# A minibinder against a Lentzea Asp23 family protein

The starting design was a 67-residue minibinder with two helices and three strands. Its target was an Asp23 family protein from Lentzea, possibly just one domain of it.

Target: MAVTSDYVLPCGRDVEEVWEAIDLSDEHTRSCPHCAAVRESLLVLRAATDELVREEVEPPFDLVSRVMSAVRADVRRSDVVPLPGDGLARISTRAVAAVLRYAADGVDGVRARACRVEEAPESTVSDPVIEVELSIAITAGLVTHQAYDEVRRRVLAAASARIGVRLARLDLVVADVLEG

Starting design: MSDIELLARLVLKYESRGYVLEEVVEPSDGFVVLFRNPASDDPRRAPILVRIPRFVFREIRERRRRR

Computed backbone of the complex, before any changes:
Amino acid sequence: MAVTSDYVLPCGRDVEEVWEAIDLSDEHTRSCPHCAAVRESLLVLRAATDELVREEVEPPFDLVSRVMSAVRADVRRSDVVPLPGDGLARISTRAVAAVLRYAADGVDGVRARACRVEEAPESTVSDPVIEVELSIAITAGLVTHQAYDEVRRRVLAAASARIGVRLARLDLVVADVLEG
Amino acid sequence: MSDIELLARLVLKYESRGYVLEEVVEPSDGFVVLFRNPASDDPRRAPILVRIPRFVFREIRERRRRR
Repeated sequence: MAVTSDYVLPCGRDVEEVWEAIDLSDEHTRSCPHCAAVRESLLVLRAATDELVREEVEPPFDLVSRVMSAVRADVRRSDVVPLPGDGLARISTRAVAAVLRYAADGVDGVRARACRVEEAPESTVSDPVIEVELSIAITAGLVTHQAYDEVRRRVLAAASARIGVRLARLDLVVADVLEG
Repeated sequence: MSDIELLARLVLKYESRGYVLEEVVEPSDGFVVLFRNPASDDPRRAPILVRIPRFVFREIRERRRRR
């Protein structure tokens, strides 16, 4: 029973398991796109924590104030989705869209354009679910089924592994064809 | 050292790597932080979303006490 983690990846691992085993290399972590995506973020976090542990210098006096101001941003917006957990925390759909666009940009010849994110009607605080319409531009000569499949795979992995929400529907639209 | 103070220090480490703080959310088990790199022409340096569970803050406090 994993009552201390509200973020379980589609592969069955939670983020705490990935963190605890971050230096281990087993067959699952090498081949799972969900674990790979979250591990990438956790490696940066671990590097930052290691530096902080050794740090002797006090931070600028206004740093805590800047962080607290960012926490309070957009609290009244209706364009948010719940994060896994106790259901009190929400993140803007704009932030979600940025993460998904970045995932799509990682595919050769693909440039993300518009990304619309909405909480799906079946979404709950314990099982957050989104609907996405993603417009992309593709370099001429690279418009293939493989490119589409790769975009879908990366966007799905980013939604689950980086954000913690399940993607119920992804409408992928080619909005432009770029000259190479 | 409080979790907020530790979070602020972690944010500073990300900022030193070129990231810009965009959004912070505080679920009961920690923080979720969005960073951007608006000065980068490299899409691979674009936004990251970082989940920082409470146990990470406890680990930092324990390790600092030991030093």

The structures and effects described here are predictions from a model, and none was verified by measurement.

Binder helix 1 lay against the target's helices from V44 to M68, making hydrophobic contacts flanked by salt bridges. The binder's strands met target L83, the R90–S92 strand and the helix carrying A95, A98 and V99. Binder helix 2 reached target W19 and the stretch from T49 to E55. Each candidate carried changes to the binder and was compared with the running best, initially this design.

## Helix 1 and the polar margins

The first candidate combined Y14M, L21G, R45W and R51E. Binder Y14 had touched target V44, L45 and A48, L21 had met V67 and A70, R45 had grazed Y102, and R51 had rested on Y7 while hydrogen bonding to the I163 backbone. Together, the changes decreased the binder's predicted affinity. M14 kept only target V44, E51 kept only Y7, and G21 and W45 held no lasting contact. Lost hydrophobic cover and lost hydrogen bonds could both have contributed.

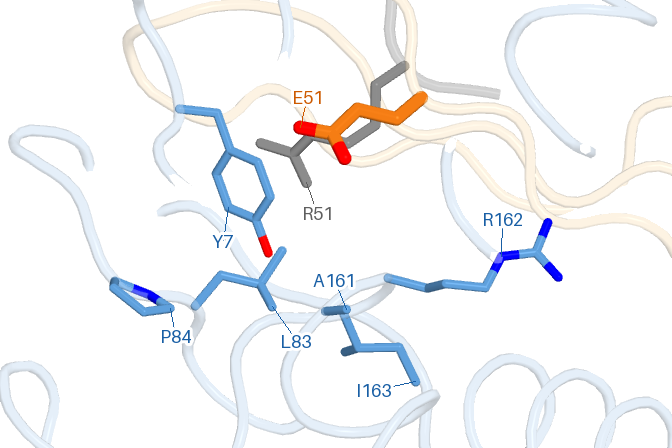
R51E near target Y7, R162 and I163, with the old side chain gray, the new one orange and target residues blue. Each close-up shows one of several predicted models, with close polar atoms joined by dashes; the discussion ignores those that don't recur across predictions.

Next came L10P with L34I. Binder L10 had sat among target L45, A48, T49 and L52, and L34 against A95. The predicted effect was strongly unfavorable for binding. P10 lost its hold on the target, while I34 kept A95 and added I91. Proline was the likelier cause, since it lacks the backbone NH that a helix needs, though it was not tested alone.

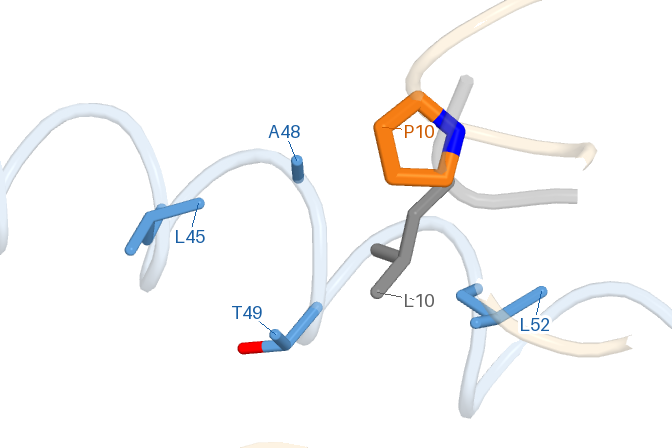
L10P beside target L45, A48, T49 and L52.

Another candidate carried R17Y, S28Y, R63W and R64Y. Binder R17 and R63 had formed salt bridges with target E51 and D50, S28 had touched D86, and R64 had hydrogen bonded to the L52 and E55 backbone. Predicted binding under these changes was roughly preserved. Y17 met target A48 and hydrogen bonded to E51, W63 stayed on V53, Y64 met L52, and Y28 skimmed G85. Aromatic contacts may have offset the lost polar ones. The starting design remained the running best.

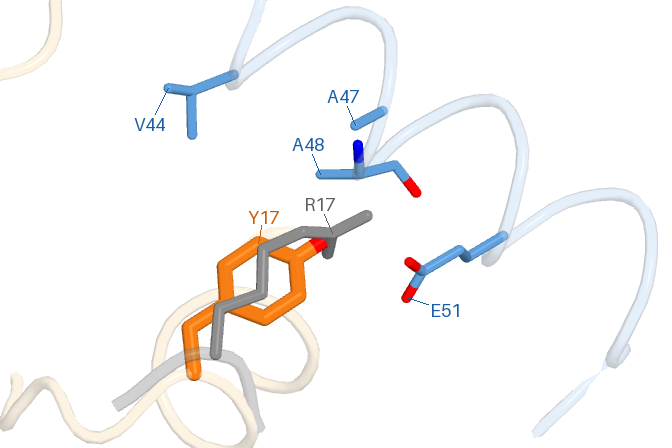
R17Y near target V44, A47, A48 and E51.

## The sheet face and the middle of helix 1

L34F, tried alone, replaced a strand 2 leucine that had touched target A95. It seemed to enhance predicted affinity, and the candidate became the running best. F34 covered both target A95 and A98. Alanines leave room on a helix surface, which the larger ring probably filled better than leucine had.

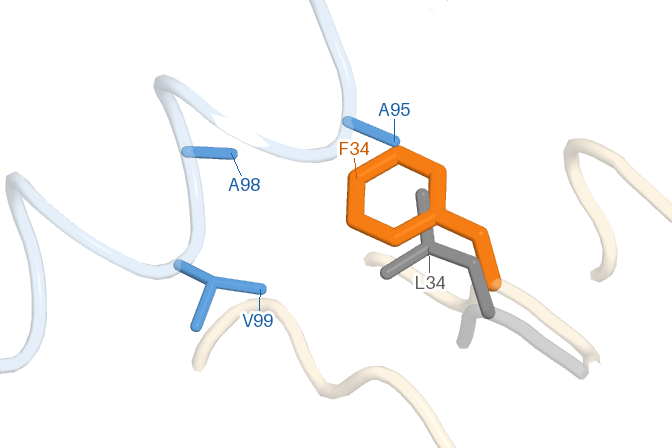
L34F beside target A95, A98 and V99.

A8V and P47E followed. Binder A8 had touched target L63, V64 and V67, and P47 had rested on A98. The pair increased the binder's predicted affinity and was carried forward. V8 added target P59 to its neighbors, and E47 formed salt bridges with R94 and R101. A fuller hydrophobic fit and an acid between two arginines were both plausible gains, and their shares could not be separated.

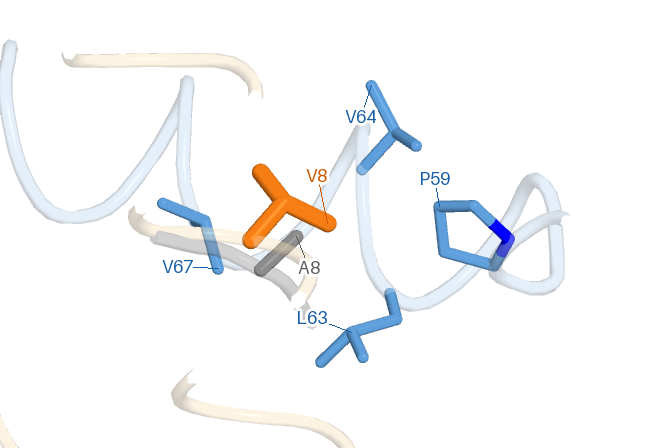
A8V among target P59, L63, V64 and V67.

The next candidate combined L12S, Y14L, F34L and R44D. Binder L12 had touched target P59, P60 and L63, Y14 had met V44, F34 had covered R94, A95 and A98, and R44 had met D105. The modelled effect on binding was highly unfavorable. S12 and L14 only brushed the target, L34 kept just A95, and D44 made a backbone hydrogen bond with R101. Shrinking several hydrophobic side chains at once probably left the interface poorly filled.

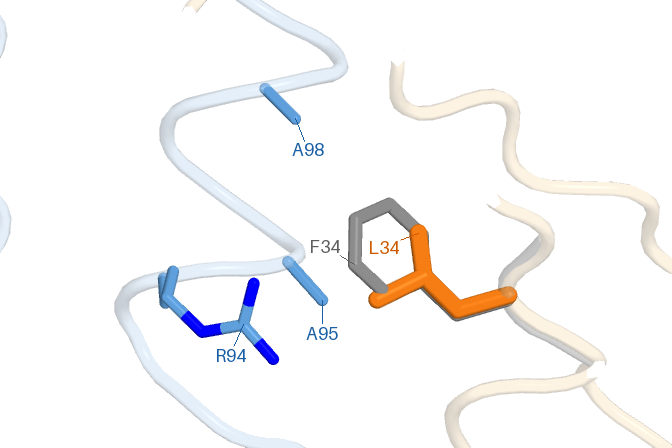
F34L beside target R94, A95 and A98.

L10I and L12F altered two helix 1 leucines, the first touching target L45, A48, T49 and L52, the second P59, P60 and L63. Binding was predicted to be about preserved, and neither change was kept. I10 retained only target L45, while F12 extended to V57. A loss and a gain may have cancelled, or both positions may simply have tolerated another sizable hydrophobic residue.

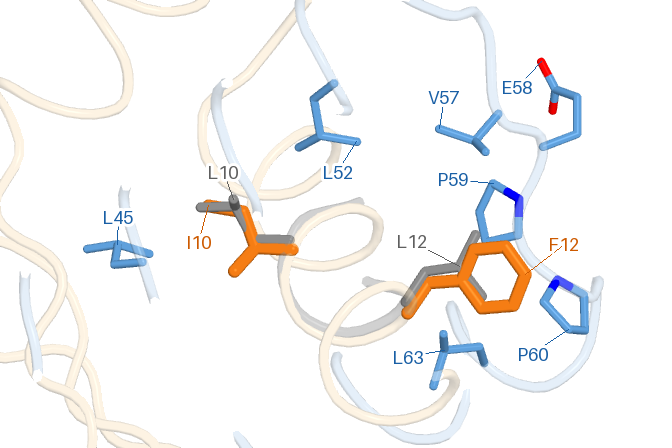
L10I and L12F near target L45, L52, V57, P59, P60 and L63.

K13Y, Y14F, V24I and V32W came together. Binder K13 had touched target A48 and E51 and paired with E55, Y14 had met V44, V24 had met A70 and V71, and V32 had met L83. The set seemed to enhance computed affinity and joined the running best. Y13 gave up the salt bridge but added target A47, F14 added A48, I24 added V67, and W32 added I91 and I163. Broader hydrophobic cover was the likely reason, with no single change isolated.

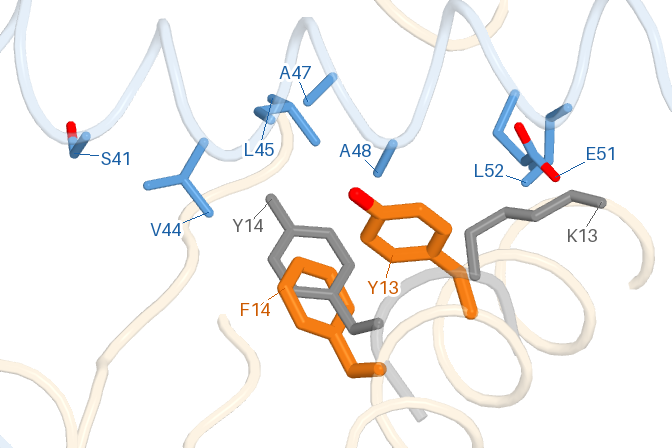
K13Y and Y14F near target V44, A47, A48 and E51.

I4F changed a residue near the binder's N-terminus that by then only grazed target M68. It did not appreciably alter predicted affinity and was not kept. F4 lay against target V67 and M68, but this added contact at the helix end apparently counted for little.

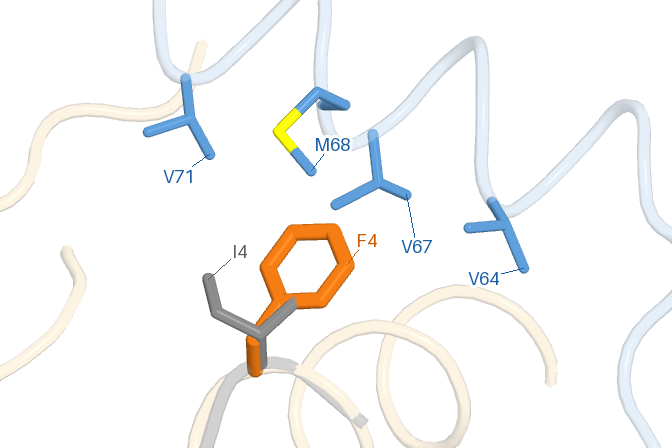
I4F near target V64, V67, M68 and V71.

## Polar anchors and the strand 2 ring

E23H, D29W, R36Q and R64W formed the next candidate. Binder E23 had hydrogen bonded to target S92, D29 had touched Y7, and R36 had sat near the like-charged R94. Binder R64 had bonded to the target's L52 and E55 backbone and paired with E56. The predicted effect was very unfavorable for binding. H23 lost the S92 bonds, W64 lost the E55 bond and the salt bridge, W29 met target D6 and Y7, and Q36 barely reached R94. Since tyrosine had been tolerated at binder position 64 in an earlier combination, losing E23 was a reasonable but unproven suspect.

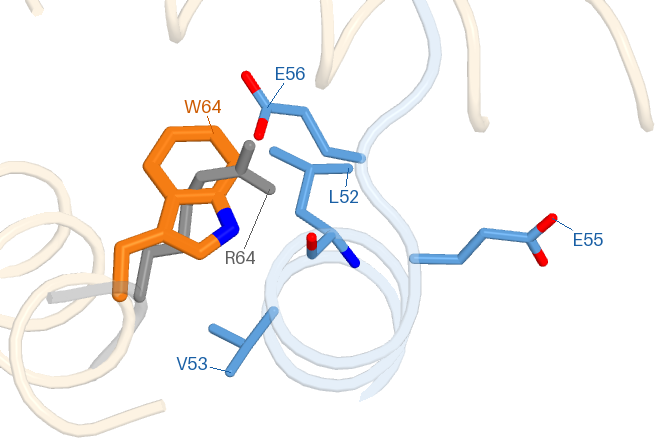
R64W beside target L52, V53, E55 and E56.

R9F was paired with F34L. Besides touching target L52 and P59, binder R9 had hydrogen bonded to the V57 backbone and paired with E58, while F34 had covered R94, A95 and A98. Modelled binding under the pair was impaired. F9 kept only the nonpolar contacts, and L34 no longer reached target A98. Reversing the favorable L34F probably cost something, so the arginine's share stayed uncertain.

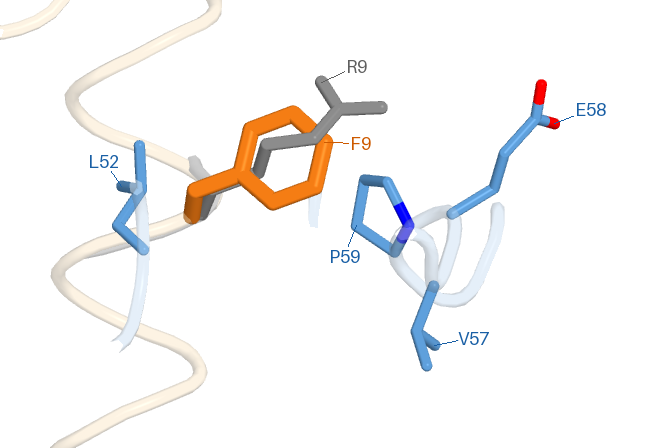
R9F near target L52, V57, E58 and P59.

F34D and I52L changed the ring over target R94, A95 and A98 and an isoleucine touching target L45. They seemed to diminish predicted affinity greatly. The binder's new L52 still met target L45, but D34 scarcely touched A95, and the neighboring strand lost its salt bridge to target R94 and its bond to the S92 backbone. A short, charged side chain on an alanine surface was the likelier cause. The running best stayed as it was.

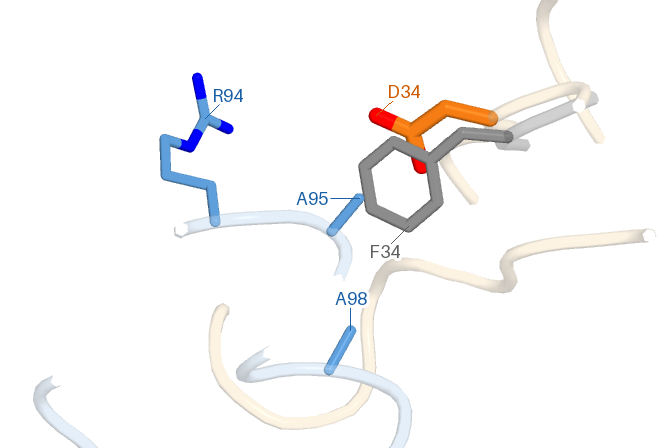
F34D beside target R94, A95 and A98.

## The binder's loops and sheet edge

V20R and D29S changed a valine with no persistent target contact and an aspartate touching target Y7. They left the binder's predicted affinity essentially unaltered and were not kept. R20 approached the like-charged target R66, and S29 lightly touched D6 and Y7. Neither added a substantial interaction.

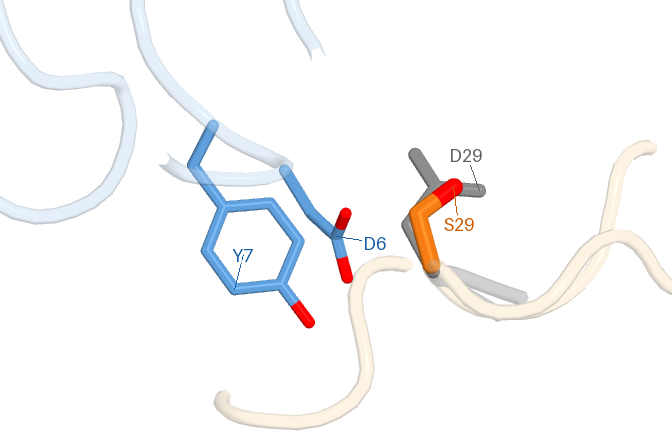
D29S, made together with V20R, near target D6 and Y7.

R45P replaced a loop arginine that had no stable contact with the target. Its computed effect was about neutral for binding, and it was not carried forward. P45 rested against target Y102. A loop probably accommodated proline more readily than helix 1 had.

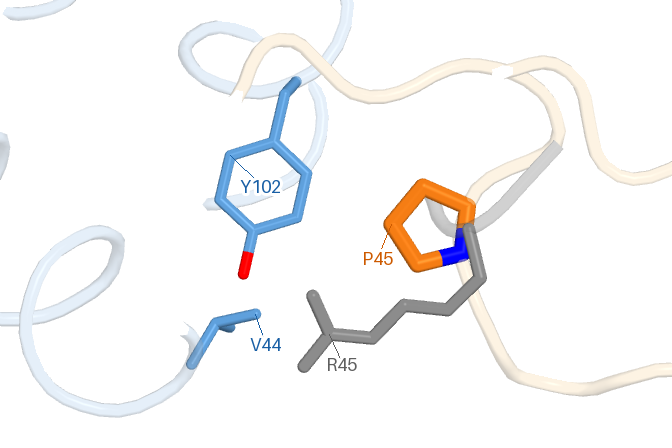
R45P near target V44 and Y102.

D29S was also tried alone, again replacing the aspartate against target Y7. Predicted binding under D29S was approximately preserved, and the running best stood. S29 touched target Y7 and made a backbone hydrogen bond with it, while binder R51 lost its bond to the target's R162 backbone. The exchange may have evened out.

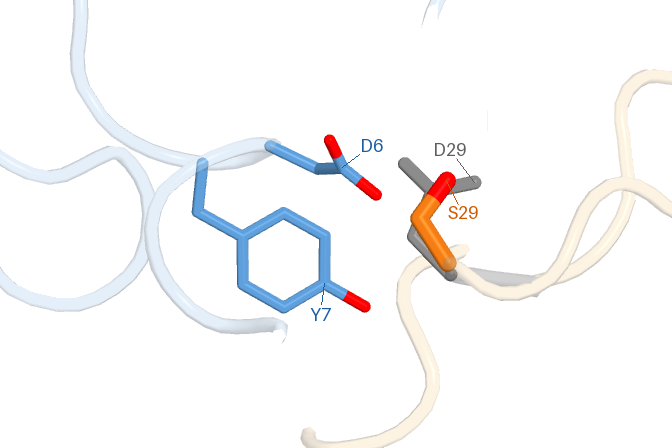
D29S alone near target D6 and Y7.

## The whole interface

The best design overall carried A8V, K13Y, Y14F, V24I, V32W, L34F and P47E. It was predicted to bind far better than the starting design, and its interface was modelled with confidence.

Final design: MSDIELLVRLVLYFESRGYVLEEIVEPSDGFWVFFRNPASDDPRRAEILVRIPRFVFREIRERRRRR

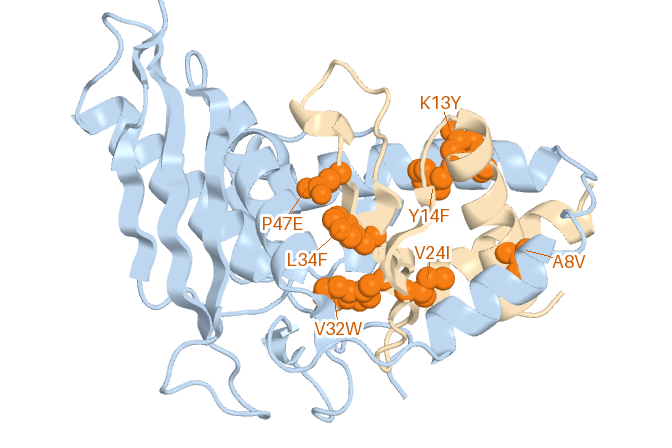
The final complex, with the target pale blue, the binder pale orange and side chains that differ from the start as orange spheres.

The predictions favored generous hydrophobic cover of the target's helices. On binder helix 1, that meant valine at 8 against target P59, L63, V64 and V67, sizable nonpolar residues at 10 and 12, and aromatics at 13 and 14 over V44, A47 and A48. On the sheet, it meant isoleucine at 24 against target V67, A70 and V71, tryptophan at 32 against L83, I91 and I163, and phenylalanine at 34 over A95 and A98. Only that phenylalanine was shown to help by itself.

The favored design also matched the polar rim, with binder E47 between target R94 and R101, E23 on S92, and R9 and R51 bonded to the target's backbone. Changes tried at binder positions 4, 20 and 29, and proline at 45, made little predicted difference. Judging from combined changes, the predictions argued against proline within helix 1, a smaller or charged residue at 34, shrinking the hydrophobic contacts, and giving up those polar anchors.